# Minibinder design against a Bacteroidota histidine kinase region protein

The target was a signal transduction histidine kinase internal region domain-containing protein from Bacteroidota.

Target sequence: MAGELKFAETYVRLQQTRFERGLLVNFLVPEEYYHRKIAPVTLQNMIENAIKHNIIDEESPLEIDIYSEDDYIVVRNNLQKKNFVETSNRQGLNNLQSLYHYLSDRAVEIEENKNYFMVKIPLL

Starting binder sequence: MKEDFDKLSPEEKKQLQKYSQELILSQGRELLKNSQAQKGKITPKLLEILRSQVEGFKEYSFVFKGTSKEKEFKELIKELEEIVN

Computed backbone of the complex, before any changes:
């Protein structure tokens, strides 16, 4: 987990050079979770998906929260859907769900409502 | 990366490796494309961030070692290093 968080933080720093104040990312995972396991590059991929599928603008900031809950790592963003969305995002989420059927008794959970999009990934 | 998946079955390891290789290469190619598009505009601060990201990708070399995709991964890292070094 610690390495995945560091890799994701570096990715966020890179994306913030492009989007400046339009992209807000909160890393809220307590250190007690840093020894837990998650599939490689998955946090960065979830952040990338949030960026690719939502409007990002200083007047309409995209806010992404990364936290832990009930033995899950959670990536949640406010919903600012673009008019056109690449199908590769759904393929990537399907691939993650399929992978976790092999890795855990708990499934990857995806929730979308009028306020947010959320992916819950079981901690291994 | 210190994640240890040695308790997985052979099929689980195969699925994890397939997933990881595809994701790592896809994101590395995206980084390369975006970095090339910014050629000539790379500030010292941006260069530091890019170097850190490239070092992060290099830590995933264990995913590719001994596989058919190892050459592709090494070539990608070489191209990224040429931009940041």
């Amino acid at each position: 987990m610690a390495g995945e968080l560091k890799f994701a933080e570096t990715y966020v720093r890179l994306q913030q050079t492009r989007f400046e104040r339009g992209l807000l990312v909160n890393f809220l995972v307590p250190e007690e979770y840093y020894h837990r396991k998650i599939a490689p590059v998955t946090l960065q991929n979830m952040i990338e998906n949030a960026i690719k599928h939502n409007i990002i603008d200083e007047e309409s900031p995209l806010e992404i929260d990364i936290y832990s809950e009930d033995d899950y790592i959670v990536v949640r963003n406010n919903l600012q859907k673009k008019n056109f969305v690449e199908t590769s995002n759904r393929q990537g989420l399907n691939n993650l769900q399929s992978l976790y059927h092999y890795l855990s008794d708990r499934a990857v959970e995806i929730e979308e409502n009028k306020n947010y999009f959320m992916v819950k990934i079981p901690l291994l | 990366m210190k994640e240890d998946f040695d308790k997985l079955s052979p099929e689980e390891k195969k699925q994890l490796q397939k997933y990881s290789q595809e994701l790592i290469l896809s994101q590395g190619r995206e980084l390369l494309k975006n970095s090339q598009a910014q050629k000539g505009k790379i500030t010292p601060k941006l260069l530091e961030i890019l170097r850190s990201q490239v070092e992060g990708f290099k830590e995933y070399s264990f995913v590719f070692k001994g596989t058919s995709k190892e050459k592709e991964f090494k070539e990608l890292i070489k191209e990224l290093e040429e931009i940041v070094n």

All structures and binding outcomes here are computed predictions, not measurements.

1. M1F+E11D was predicted to bind much worse than the starting design, which remained the current lead. Neither binder position, one in the N-terminal loop and one in helix 2, had a consistent target contact before or after. The binder docked differently, but the contacts did not explain why.

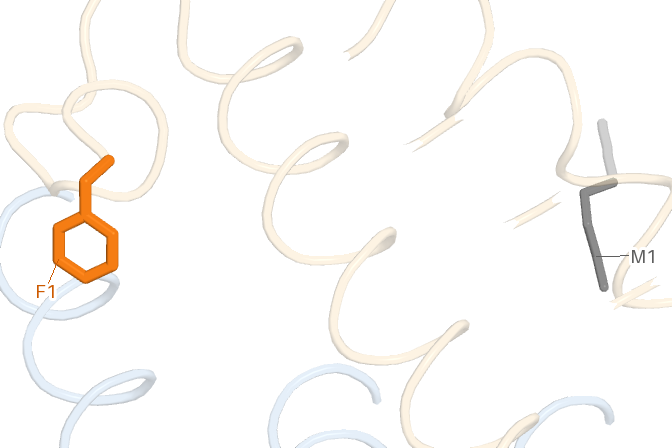
M1F, with the old binder overlaid on the new pose; old side chains are gray, new ones orange and target residues blue, though none is near enough to appear here. These views use one predicted model apiece and draw its polar contacts as dashes; the discussion ignores those that don't recur across predictions.

2. E3V+F5V+I49Q was predicted to bind worse. In helix 1, V3 gained a backbone hydrogen bond to target L103, but V5 lost the phenylalanine's contacts with target K37 and L124. In helix 3, I49 had rested against target R13 and L14, whereas Q49 only grazed T10 and R13. The binder shifted, and the lost nonpolar contact may have outweighed the gains.

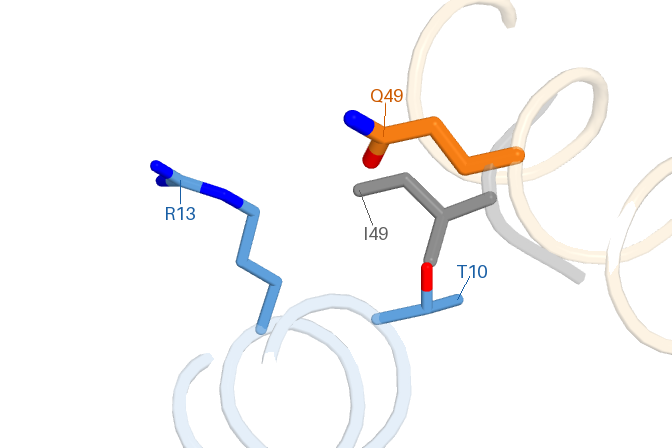
I49Q beside target T10 and R13, with the old binder overlaid on the new pose.

3. L8W+Q15M was predicted to bind better and became the current lead. In the loop before helix 2, W8 kept the leucine's contact with target L103 and also reached L124. In helix 2, M15 lay against target Y102, as the glutamine had. Either mutation could have helped by burying more nonpolar surface.

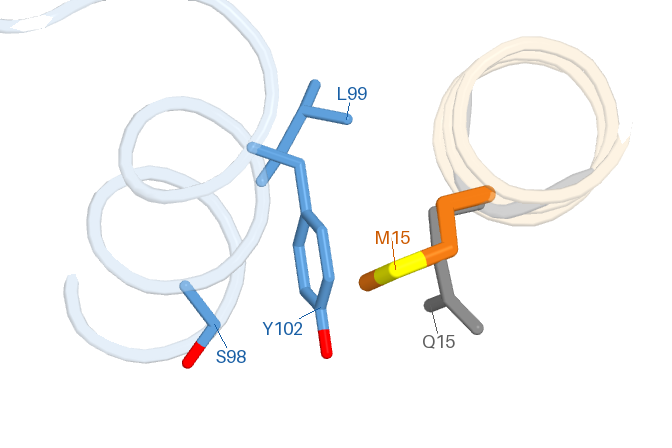
Q15M beside target S98, L99 and Y102.

4. With W8F+Y19W+Q27E, the binder was predicted to bind better, and all three mutations were carried forward. F8 touched target K37 and L124, giving up L103. In helix 2, W19 kept the tyrosine's contacts with target N95, L96 and L99 and a hydrogen bond to T42, and added one to the P40 backbone. E27, further along that helix, still bonded to target Q44 but sat near the like-charged E48. The larger ring at 19 plausibly helped, though its effect was not isolated.

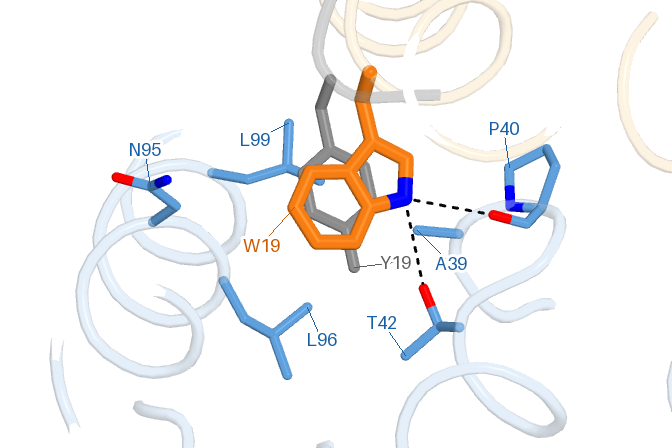
Y19W among target A39, P40, T42, N95, L96 and L99.

5. W19D+E27L+Y60F was predicted to bind much worse, and the variant could not be placed reliably on the target. Aspartate put a charge where W19 had met target leucines. The other mutations removed the groups that hydrogen-bonded E27 to target Q44 and Y60, in helix 3, to target E4. Any of these could have contributed.

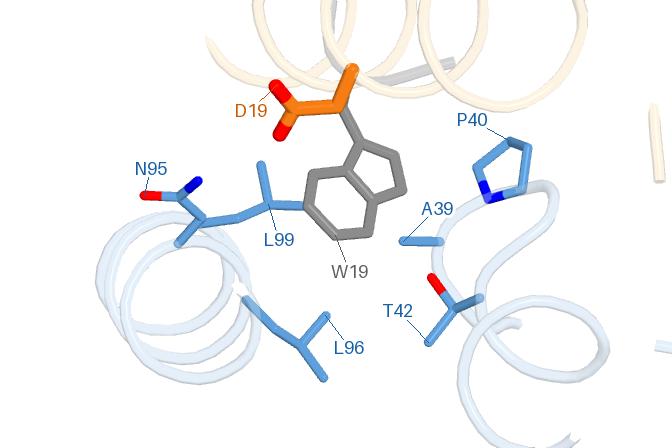
W19D overlaid on the earlier pose, near target P40, T42, L96 and L99.

6. For F8L+E27M, predicted binding was far worse. L8 lost the ring's contacts with target K37 and L124, while M27 touched target V41 in place of the hydrogen bond to Q44. The binder shifted, perhaps because two separate attachment points weakened together.

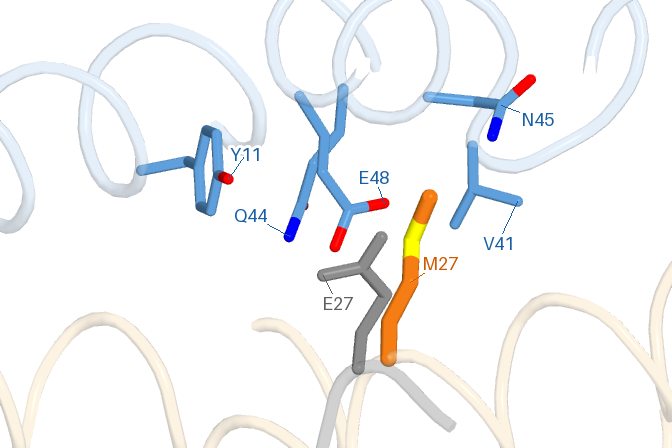
E27M near target V41, Q44, N45 and E48.

7. The variant M1S+D4Q+I24F was predicted to bind much worse. In the current lead, binder M1 lay against target G3 and F7, and serine lost both contacts. In helix 1, Q4 kept a hydrogen bond to the target's M1 backbone but left K37. In helix 2, F24 touched target F7 and V41 as isoleucine had, though its bulk may explain why binder Y60 lost contact with V41.

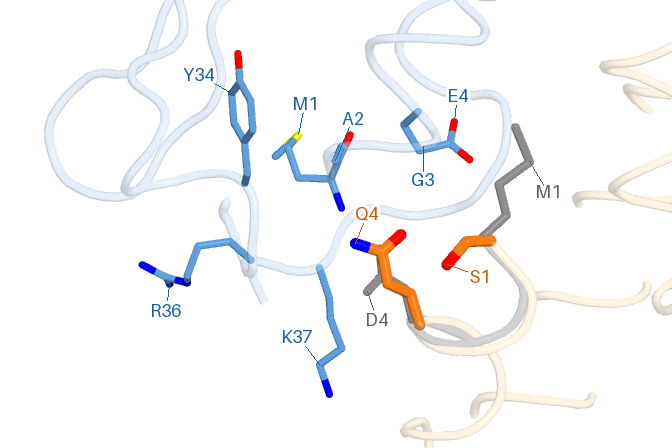
D4Q and M1S near target M1, G3, E4 and K37.

8. M1I+D4L was also predicted to bind far worse. I1 lost the methionine's contacts, suggesting that being nonpolar was not enough there. L4 touched target K37 and L124, but its side chain could not replace the aspartate's hydrogen bond to the target's M1 backbone.

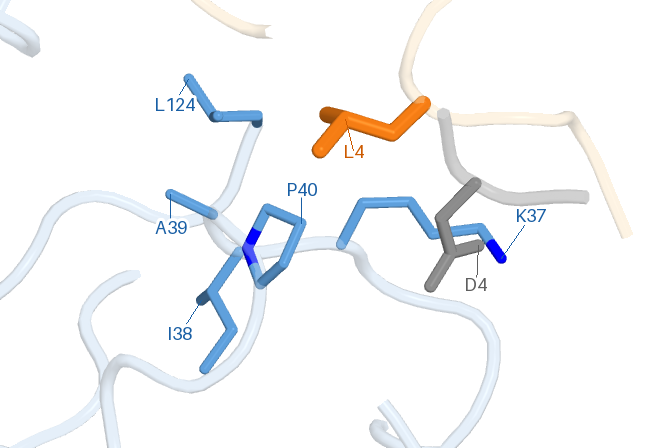
D4L near target K37, P40 and L124, with the old binder overlaid on the new pose.

9. F8M+I24Y+Y60R gave much worse predicted binding. M8 lost hold of target K37 and L124, while Y24 added a contact with target P40. R60 formed a salt bridge with target E4 and a hydrogen bond to the G3 backbone, but lost V41. The new contacts apparently did not make up for removing two aromatic rings.

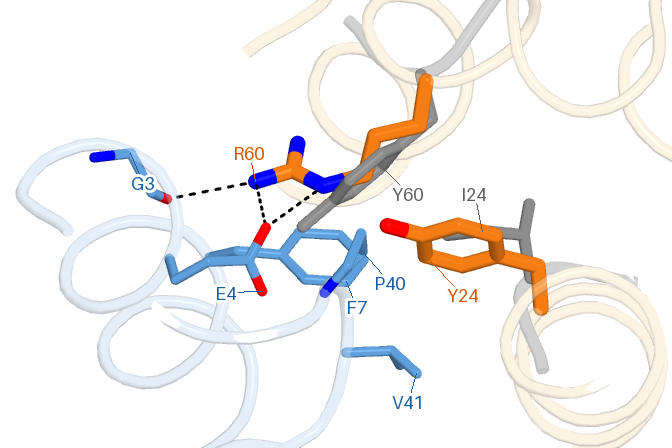
Y60R and I24Y beside target G3, E4, F7, P40 and V41.

10. F5Q+E12L was predicted to bind much worse. F5 had only brushed target P40, and Q5 made no lasting contact. In helix 2, L12 kept target L103 and added Y102. These small changes hardly explained the result, though elsewhere binder M1, D4 and F8 each lost an interaction.

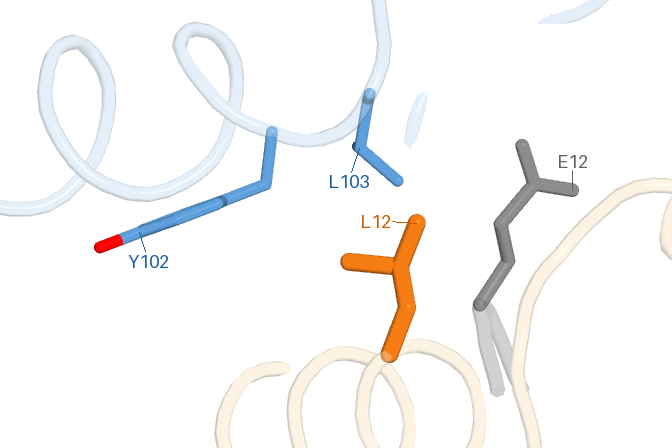
E12L beside target Y102 and L103.

11. F8W+Q21E was predicted to bind better and became the current lead. W8 kept target K37 and L124 and extended to I38 and L103, while binder E12 gained a salt bridge with target K37. Position 21, in helix 2, stayed clear of the target. The contacts pointed to the broader ring as the cause, but an effect of the added charge could not be excluded.

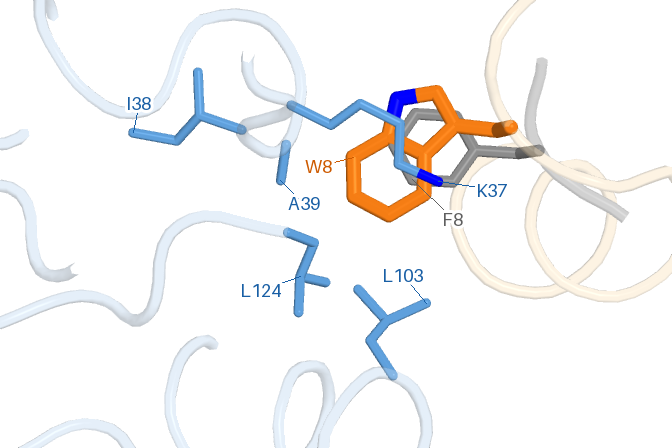
F8W among target K37, I38, A39, L103 and L124.

12. With W8L+W19E+K69S, predicted binding was far worse, and no dependable docked arrangement emerged. Binder K69, in helix 4, had been outside the interface. The likelier cause was the loss of both tryptophans, with a charge replacing the ring that had met target L96 and L99.

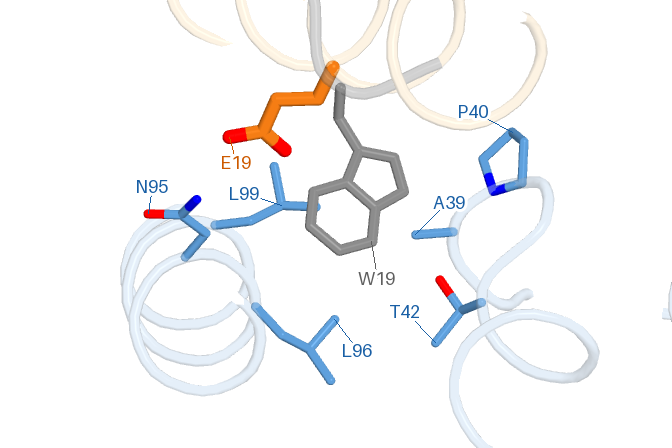
W19E overlaid on the earlier pose, near target A39, P40, L96 and L99.

13. W19Y+E27K was predicted to bind worse. Y19 kept the tryptophan's contacts with target A39, N95, L96 and L99 but lost the hydrogen bond to the P40 backbone. K27 replaced a like-charge pairing with a salt bridge to target E48 and still bonded to N45, though no longer to Q44. The better charge match apparently did not offset the losses.

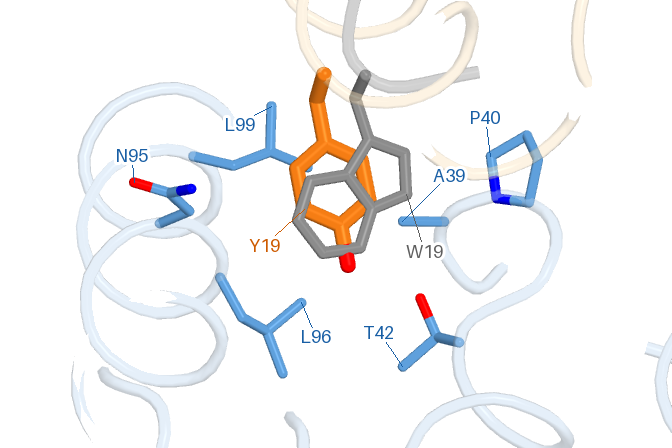
W19Y among target A39, P40, N95, L96 and L99.

14. The variant L16I+L23Y+Q53T was predicted to bind much worse. In helix 2, I16 traded target A39 and L99 for L103, and Y23 gained hydrogen bonds to target E48 and the N45 backbone. In helix 3, Q53 had bonded to target Q44 and the Y11 backbone, whereas T53 only skimmed F7, T10 and L14. Threonine was probably too short to reach the glutamine's partners.

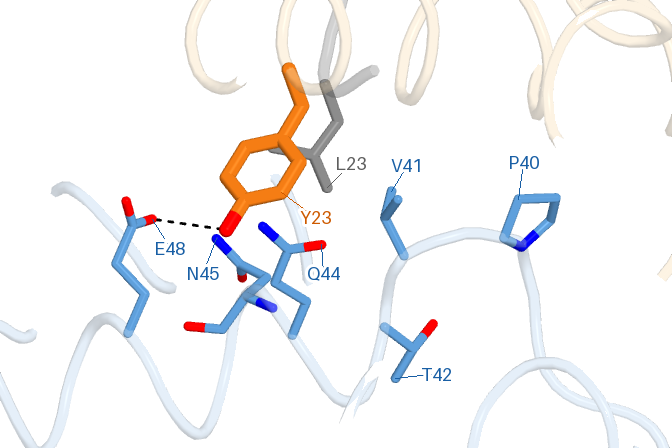
L23Y beside target V41, Q44, N45 and E48.

15. W8L+M15Q+W19A gave far worse predicted binding. L8 left the tryptophan's site and only grazed target Y102, which Q15 still contacted. Of W19's target partners, A19 kept just L99. The binder shifted, consistent with small side chains failing to fill the two tryptophan sites.

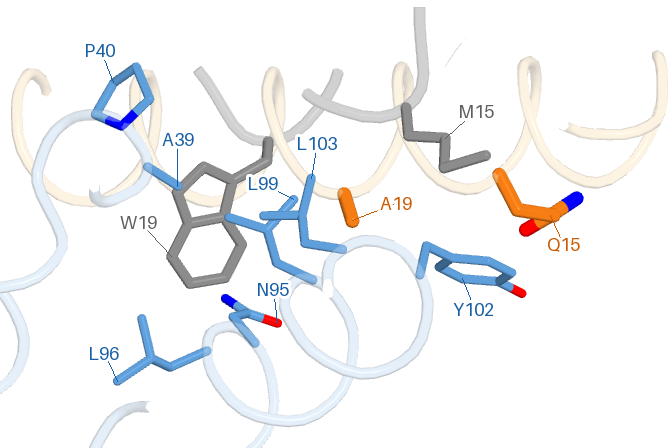
W19A and M15Q near target A39, L96, L99 and Y102.

16. W8L+M15E+E27Q was predicted to bind much worse, and its position on the target was uncertain. The mutations shrank the loop side chain, added a charge where M15 had met target Y102, and removed one near target E48. Since L8 and Q27 had both been in the docked starting design, E15 or the combination may have been responsible.

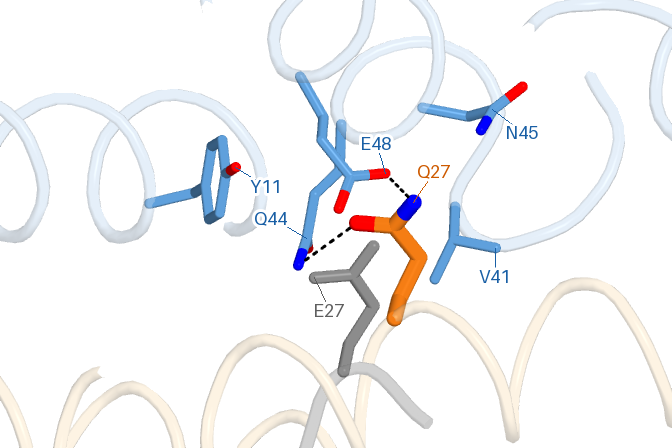
E27Q near target V41, Q44, N45 and E48.

17. For W8L+L46H, predicted binding was much worse. L8 lost the contacts with target K37, I38, L103 and L124, and binder M1 and D4 lost interactions with the target's N-terminus. In helix 3, H46 still touched target T17, making W8L the likelier cause.

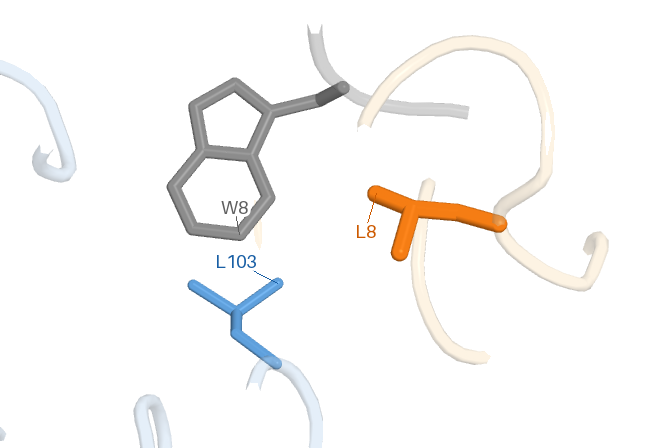
W8L near target L103, with the old binder overlaid on the new pose.

18. K7E+E27S was predicted to bind worse. In helix 1, K7 had hydrogen-bonded to the backbone of target H35 and lain along K37, whereas E7 kept only a glancing contact with K37. S27 bonded to target Q44 and E48 instead of Q44 and N45. Binder E12 also lost its salt bridge, so the cost may have arisen around target K37.

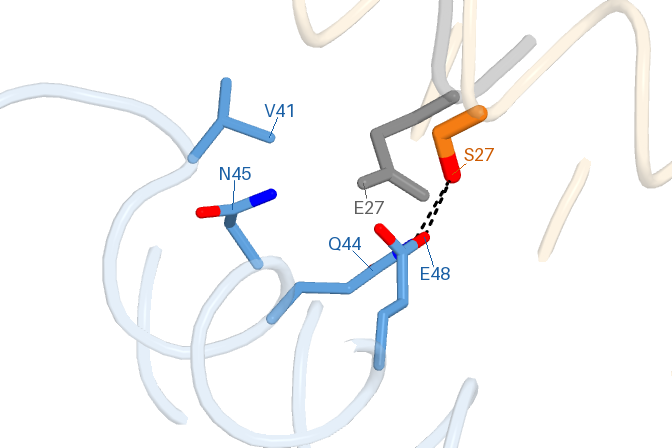
E27S beside target V41, Q44, N45 and E48.

19. D4E+F5L+L50R was predicted to bind far worse. Binder E4 lost the aspartate's hydrogen bonds to the backbone of target M1 and G3, suggesting that side-chain length mattered, and L5 lost target P40. In helix 3, R50 still touched target L14 but brought a charge to a nonpolar contact.

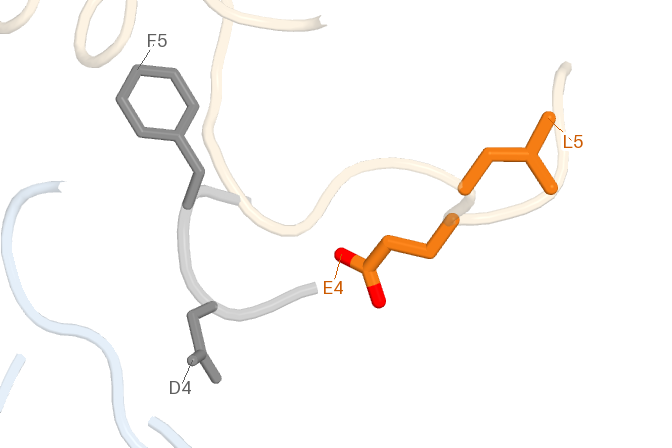
D4E and F5L, with the old binder overlaid on the new pose and no target residue near enough to show.

The best design was variant 11, which carried L8W+Q15M+Y19W+Q21E+Q27E relative to the start. It was predicted to bind much better than the starting design, with a confidently modelled interface.

Final binder sequence: MKEDFDKWSPEEKKMLQKWSEELILSEGRELLKNSQAQKGKITPKLLEILRSQVEGFKEYSFVFKGTSKEKEFKELIKELEEIVN

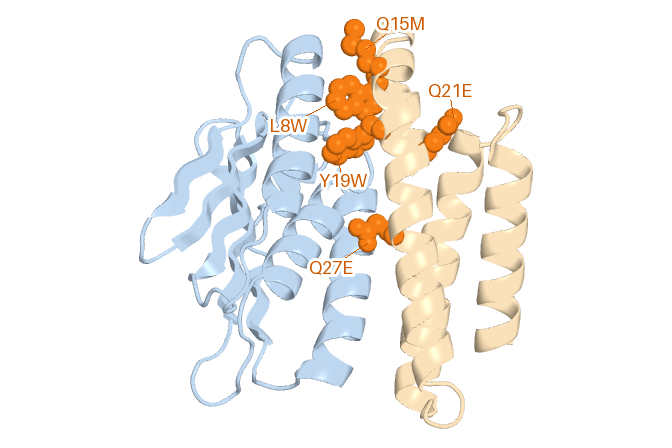
The final complex, with the target pale blue, the binder pale orange and side chains that differ from the start as orange spheres.

The predictions favored large aromatic side chains at two binder positions: W8 against target K37, I38, L103 and L124, and W19 against target A39, N95, L96 and L99, with a hydrogen bond to the P40 backbone. Between them, nonpolar M15 and L16 covered target Y102, A39, P40 and L99. At binder position 27, every lead had a polar side chain bonded to target Q44. No variant that removed E27's charge came out ahead, though each also carried other mutations.

On helix 3, the favored design kept nonpolar L46, I49, L50 and F57 along the target helix bearing F7, L14 and T17, with Q53 hydrogen-bonding to target Y11 and Q44, and Y60 to target E4. Near the binder's N-terminus, it kept flexible M1 against target G3 and F7, short D4 bonded to the target backbone, aromatic F5 on target P40, and charged K7 and E12 beside target K37.

The predictions disfavored variants with leucine or methionine in place of the ring at 8, small or acidic residues at 19, nonpolar residues at 27, a shorter residue at 53, or replacements at 1, 4 and 5. Because every variant combined mutations, these preferences for single positions remain inferences.